Q: An asparagine lies between hydrophobic side chains and a pair of aspartates on this target. What is the protein, and what faces it?

A: The target is a TaqI-like C-terminal specificity domain-containing protein from a Caldiserica bacterium, and the binder is a 72-residue, three-helix minibinder. All structures and outcomes here come from a structural model, so they are plausible predictions that remain untested.

Q: These are the starting sequences.

Target: MIILQFFAYLIKISSKYLLAILNSKLMSFYHKEKYLDPLKNLFQKILIANAKKFPIKIIPESEQQPLIKLVNKMLSLNKRLNEIGDKKTDERAGIEEEIKKTDNEIDELVYKIYGITDEEKKIIEESLK

Binder: SSFRKEVMQLFLEFEDTFDSMLEEIKKVMEKAEGSGDDEEIAEKIFRVMEKYIKKVKDPKFERLIALLFALA

This is the structural model for those sequences.
């Protein structure tokens, strides 16, 4: 039953919206520790997440679109970075700067979706230093 | 950070496969609406996940699933 509630939430949102939330400073603050070991027991990991109430905020698809656009941009930038390789070039430096800017834009939209105040943002970002 | 870069790289590599898996899970949920056998429905969902994990044969795909589904 709890597992079905988790999947009911998951299928209502874009995977790219989910990716943006999970890859944000807000989510990093919420969890602080990596829970990222390879899973033999994927089932147990899903159960643990459900027991702790996964904090994905459900919003209408139209309101997800700004984050989805930023994720699509991030994916394109990372794809281009992979294609040009490890050579330090002006192109590589430009892509890395755009990635940083786009990461910041994602973080700001996530703060807005969750109604994070400027005071709370300062606390979150200081905690992640 | 290296985590944010890792998440993006995993998604970039497996996006289509991951989305296909989610679409099959969605169909299981839609077909089961109102059936009332939660345990059978959950078993079908895990079989879909197992099918995709076995087909991909890459632990990075399992890591992507873990990152997106079971972050704690």
């Amino acid at each position: 039953m709890i597992i079905l509630q988790f999947f009911a939430y998951l299928i209502k949102i874009s995977s790219k919206y989910l990716l943006a939330i999970l890859n944000s400073k807000l989510m990093s603050f919420y969890h602080k520790e990596k829970y990222l070991d390879p899973l033999k027991n994927l089932f147990q990991k899903i159960l643990i997440a459900n027991a702790k109430k996964f904090p994905i905020k459900i919003i209408p698809e139209s309101e997800q679109q700004p984050l989805i656009k930023l994720v699509n941009k991030m994916l394109s930038l990372n794809k281009r970075l992979n294609e040009i390789g490890d050579k330090k070039t002006d192109e590589r430096a430009g892509i890395e700067e755009e990635i940083k800017k786009t990461d910041n834009e994602i973080d700001e939209l996530v703060y807005k979706i969750y109604g994070i105040t400027d005071e709370e943002k300062k606390i979150i970002e200081e905690s992640l230093k | 950070s290296s985590f944010r870069k890792e998440v993006m790289q995993l998604f970039l590599e497996f996006e289509d496969t991951f989305d296909s898996m989610l679409e099959e899970i969605k169909k299981v949920m839609e077909k089961a609406e109102g059936s009332g056998d939660d345990e059978e429905i959950a078993e079908k969902i895990f079989r879909v996940m197992e099918k995709y994990i076995k087909k991909v044969k890459d632990p990075k795909f399992e890591r992507l699933i873990a990152l997106l589904f079971a972050l704690a």

What do the binder substitutions F3L, R4G, I65V and L71Q do together?

A: Predicted binding is reduced, and the model cannot place the binder reliably. In helix 1, R4 forms salt bridges with target D103 and D107 and hydrogen-bonds to the backbone of that asparagine, N23. In helix 3, L71 rests against target L22 and H31. Losing either could matter, whereas F3 and I65 contribute little contact.

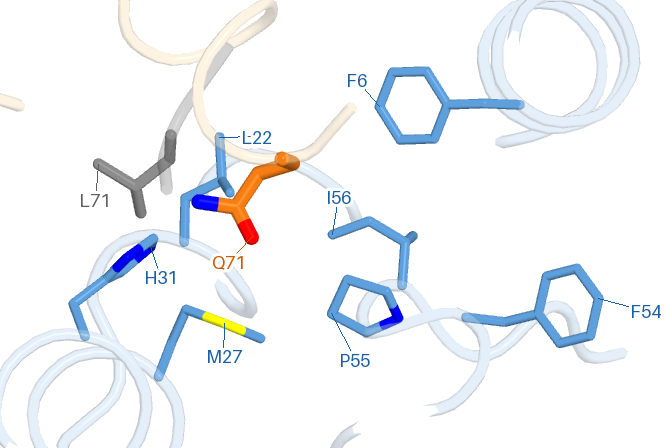
L71Q near target L22, M27 and H31, with the old side chain gray, the new one orange and target residues blue. Throughout, dashed lines are the polar contacts of just the one model drawn; the text goes by what most predictions agree on, which may be fewer bonds.

Q: And A70S alone?

A: It is predicted to be beneficial, and this mutant becomes the parent sequence. The helix 3 alanine only grazes target I46, while serine hydrogen-bonds to target H31 and makes a backbone hydrogen bond with K34. A small polar group seems to suit this spot.

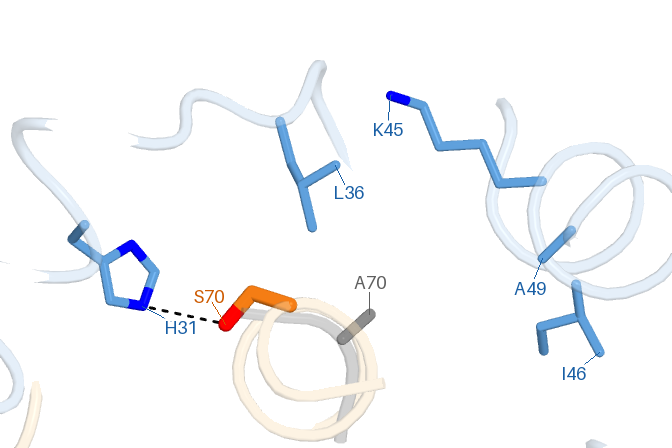
A70S with target H31, K45 and I46.

Q: What about R4L, E15K, F18Q and E50V?

A: Predicted binding is greatly reduced, with no dependable pose. Leucine cannot replace R4's salt bridges, and E15K puts a positive charge where glutamate pairs with target K16. F18 also gives up a ring that touches target L18, so blame cannot be assigned singly.

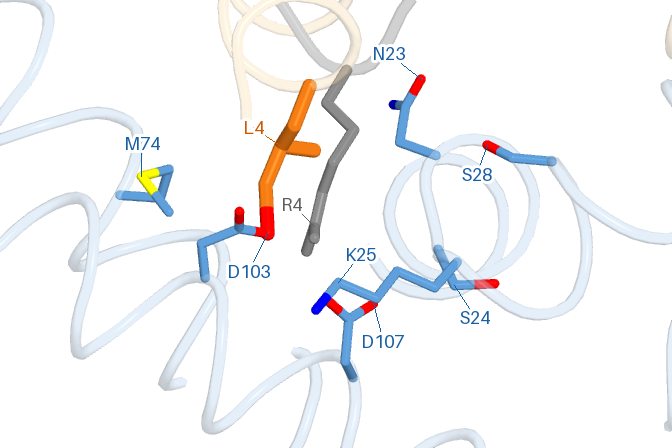
R4L with target N23, D103 and D107.

Q: How does L68R fare?

A: It is predicted to diminish binding sharply, leaving the binder's placement uncertain. L68, in helix 3, nestles against target F6, L10 and L18, and a charge is probably costly among those hydrophobic groups.

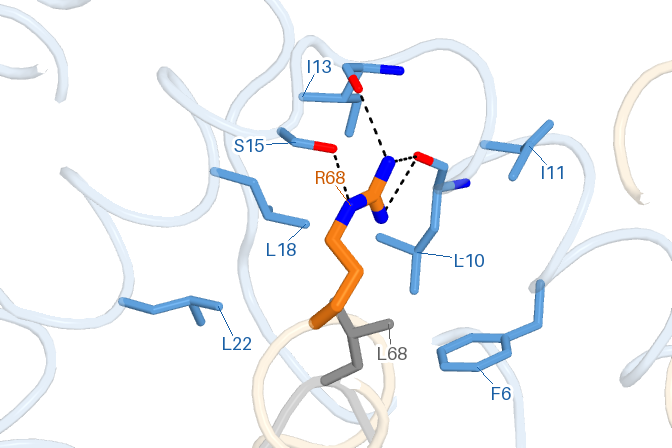
L68R with target F6, L10 and L18.

Q: What comes of F3M, R4Y, I45L and F69S?

A: They are predicted to be strongly deleterious, and no convincing complex emerges. Tyrosine lacks R4's charge, and serine removes the F69 ring that meets target I3, F6 and F7. Both are likelier causes than the milder changes to F3, beside target H31, and I45, beside target F7.

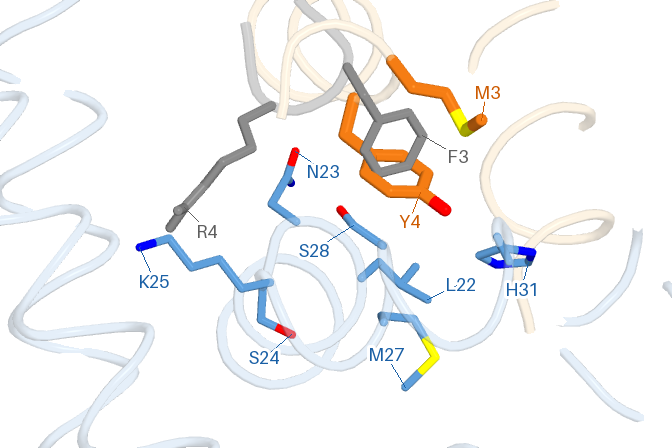
R4Y and F3M with target N23, S24 and H31.

Q: And I45F, R63M and S70L?

A: Predicted binding is much reduced, without a settled pose. Leucine lacks the S70 hydroxyl, and a ring at position 45 in helix 2 may crowd target F7. R63 has no lasting target contact to lose.

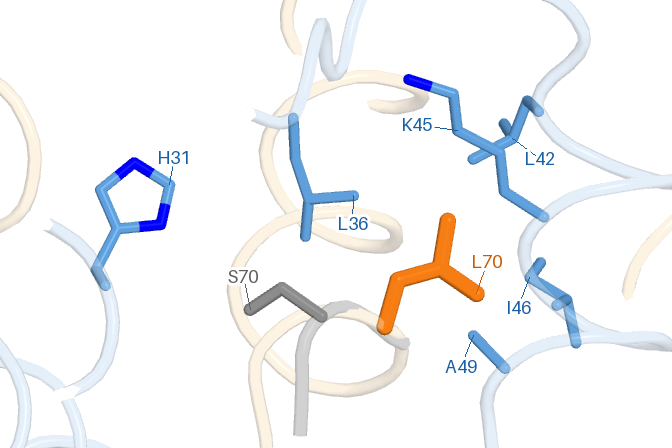
S70L with target H31, L36 and I46.

Q: What happens with M8T, L12M, M49I and F69M?

A: The set is predicted to diminish binding. M8 in helix 1 lies against target L19, N23, M74, L75 and N78, whereas the shorter threonine makes only a hydrogen bond to N23. The other substituted positions keep their partners, so this lost packing is the likeliest cause.

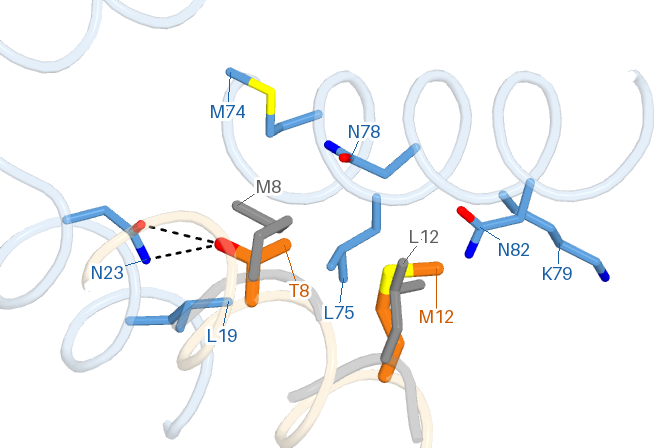
M8T and L12M with target L19, N23, L75 and N78.

Q: What of V7I, I25Y and L71I?

A: They are predicted to be highly deleterious, and the model finds no trustworthy arrangement. V7 touches target L22, I25 touches target F7, and L71 fits against target L22, M27 and I56. Extra bulk or altered branching may spoil these fits, but the contacts do not say which.

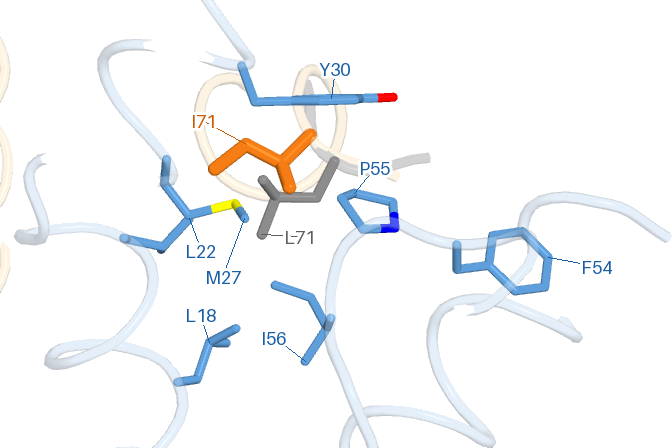
L71I with target L22, M27 and I56.

Q: And M29W, F46L, E62W and S70I?

A: Predicted binding is severely reduced, with the pose unresolved. Tryptophan may be too large where M29 meets target A8 and I11, and isoleucine removes the S70 hydroxyl. The ring of F46, against target I3, goes too.

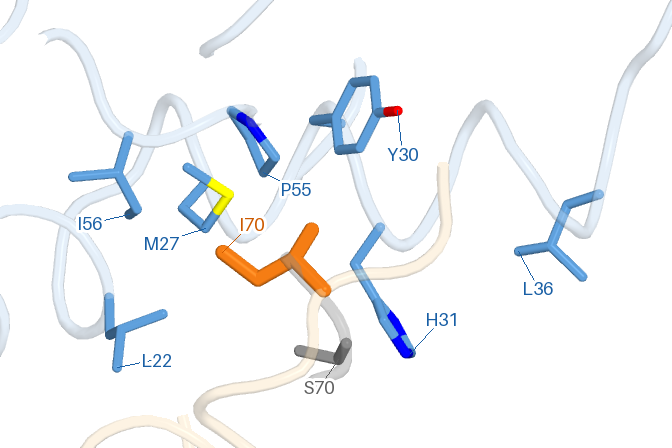
S70I with target M27, H31 and L36.

Q: How do Q9N, A42L, L68F and F69M fare?

A: They are predicted to boost binding, and all four enter the parent sequence. In helix 2, A42 touches only target M1, while leucine reaches I3, L4 and F7. F68 spreads across target S15, L18, L19 and L22. M69 stays on target F6 and F7, and N9 keeps the hydrogen bond to target N82. Fuller hydrophobic packing is a reasonable explanation, though no substitution is isolated.

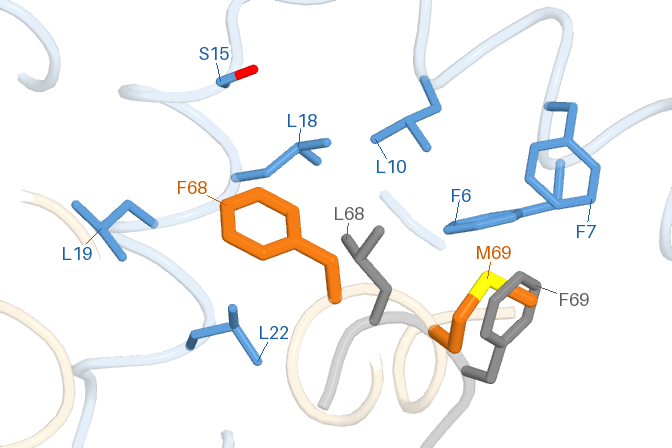
L68F and F69M with target F6, F7, L18 and L22.

Q: What does L12I do?

A: Predicted binding is essentially unchanged, so the parent sequence keeps leucine. Either isomer sits against target L75, N78 and K79, suggesting some tolerance of shape.

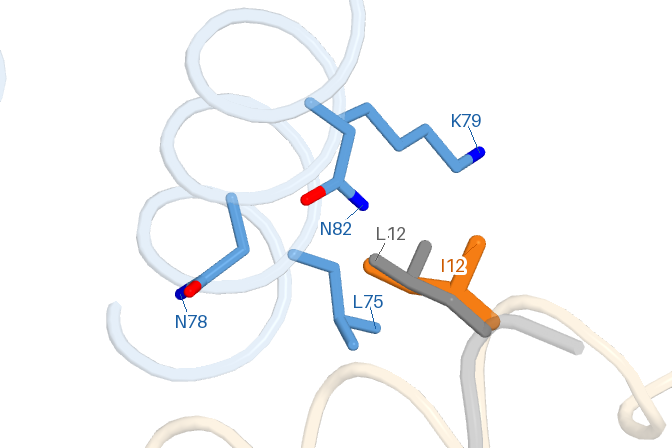
L12I with target L75, N78 and K79.

Q: And R4Q, F11M and L22P?

A: They are predicted to diminish binding greatly, with no credible pose. Glutamine cannot form R4's salt bridges, and methionine replaces the ring lying on target S15, K16, L19 and L75. Proline at binder position 22, next to target L10, may also disrupt helix 1.

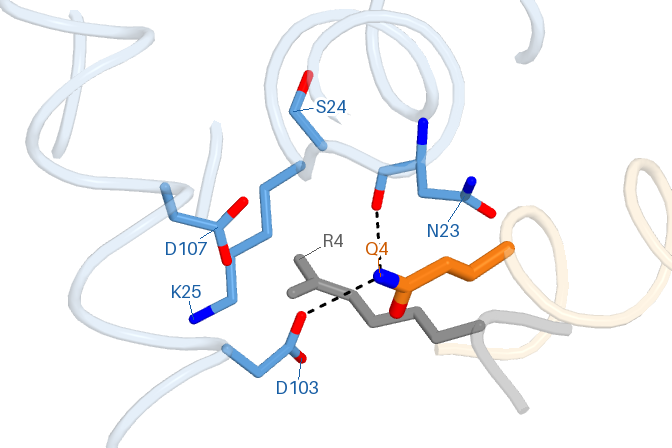
R4Q with target N23, D103 and D107.

Q: What about V7N, K31E and R47K?

A: Predicted binding is greatly improved, making this mutant the parent sequence. Binder position 7 exchanges packing against target L19 for a hydrogen bond to N23. Nearby, R4 adds a backbone hydrogen bond with N23, and binder K5 gains a salt bridge with target E96 and contact with I99. Positions 31 and 47 have no steady target partners, so V7N is the likely, though unproven, source.

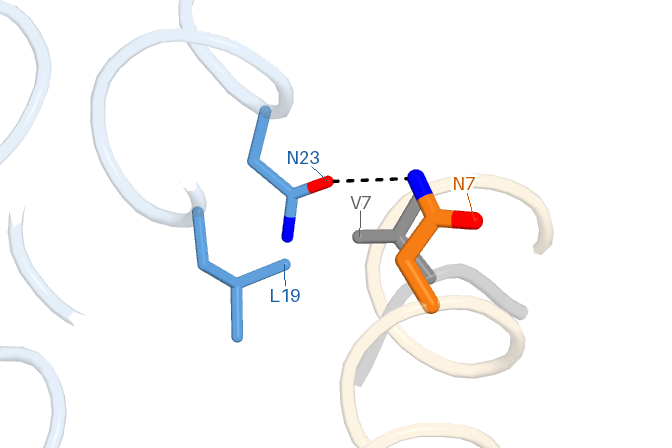
V7N with target L19 and N23.

Q: What follows from M29V, I41Y and L71E?

A: They are predicted to be strongly deleterious. L71 packs against target F6, L18, L22, M27 and I56, while glutamate makes just a backbone hydrogen bond with H31, probably because its charge suits that patch poorly. V29 no longer reaches target L4, though Y41 still does, and K5 loses target E96 and I99.

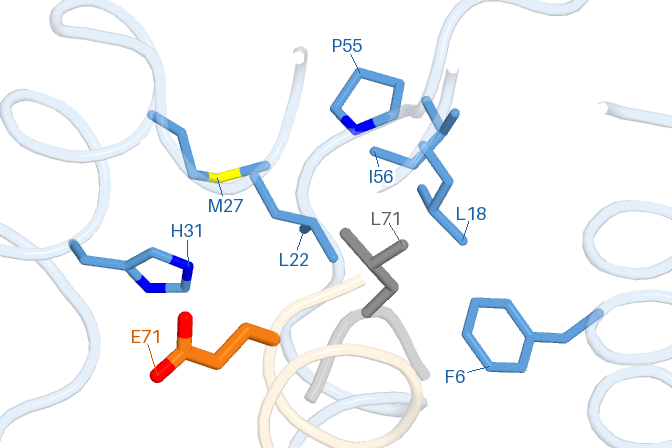
L71E with target L22, M27, H31 and I56.

Q: And R4Y, E15M, I25L and M49R?

A: Predicted binding is drastically reduced, and the binder has no clear placement. The salt bridges from R4 and E15 become impossible, and arginine brings charge to where M49 meets target F7. Any of these could be responsible.

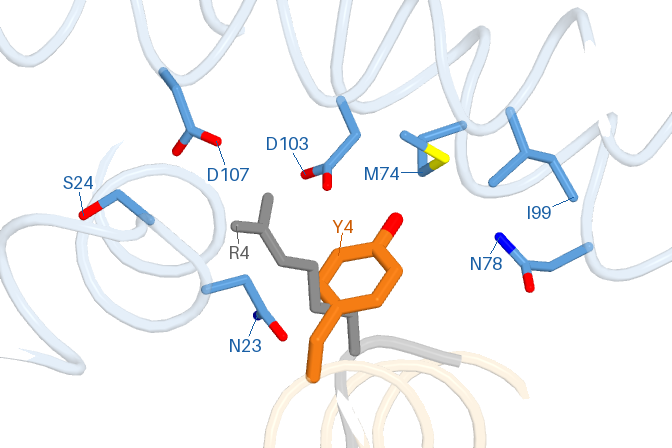
R4Y with target N23, D103 and D107.

Q: What does F14Y do?

A: It is predicted to be neutral and is not carried forward. Neither ring at this helix 1 position makes steady contact with the target.

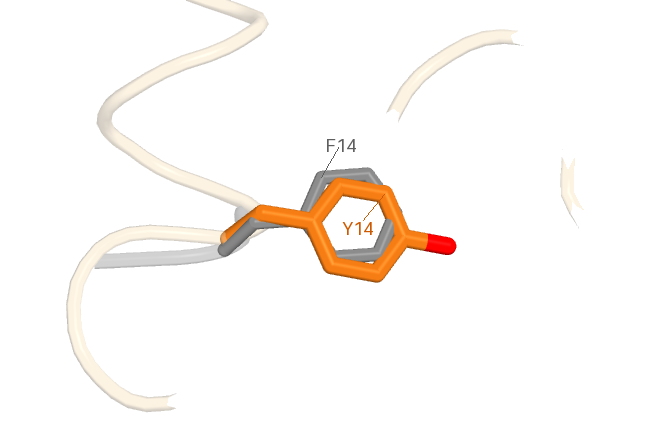
F14Y, with no target residue close enough to be shown.

Q: Which design comes out best?

A: It is the one carrying V7N, Q9N, K31E, A42L, R47K, L68F, F69M and A70S. Its predicted binding is greatly improved over the start, and its interface is modelled with confidence.

Final sequence: SSFRKENMNLFLEFEDTFDSMLEEIKKVMEEAEGSGDDEEILEKIFKVMEKYIKKVKDPKFERLIALFMSLA

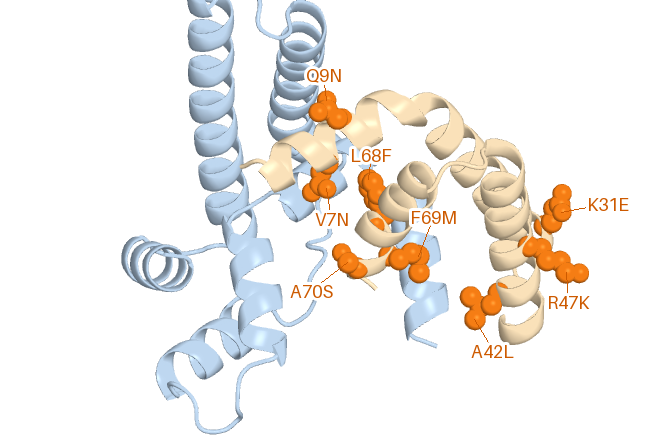
The final complex, with the target pale blue, the binder pale orange and the side chains that differ from the start as orange spheres.

Q: What does this target want from a binder?

A: The predictions favor polar partners along helix 1: R4 for target D103 and D107, N7 for N23, K5 for E96 and E15 for K16. Beside them, binder M8, F11 and L12 supply hydrophobic bulk around target L75. Binder M29, L42, I45, M49 and M69 cover the region around target F7, while F68 and L71 meet target L18 and L22. Serine is favored at position 70, although its hydrogen bonds do not persist in the final model.

The clearest thing to avoid is charge in the hydrophobic patch, at position 68 and probably 71. The predictions also disfavor replacing R4, shortening M8 or putting a bulky hydrophobic group at 70, though that evidence comes only from combined substitutions.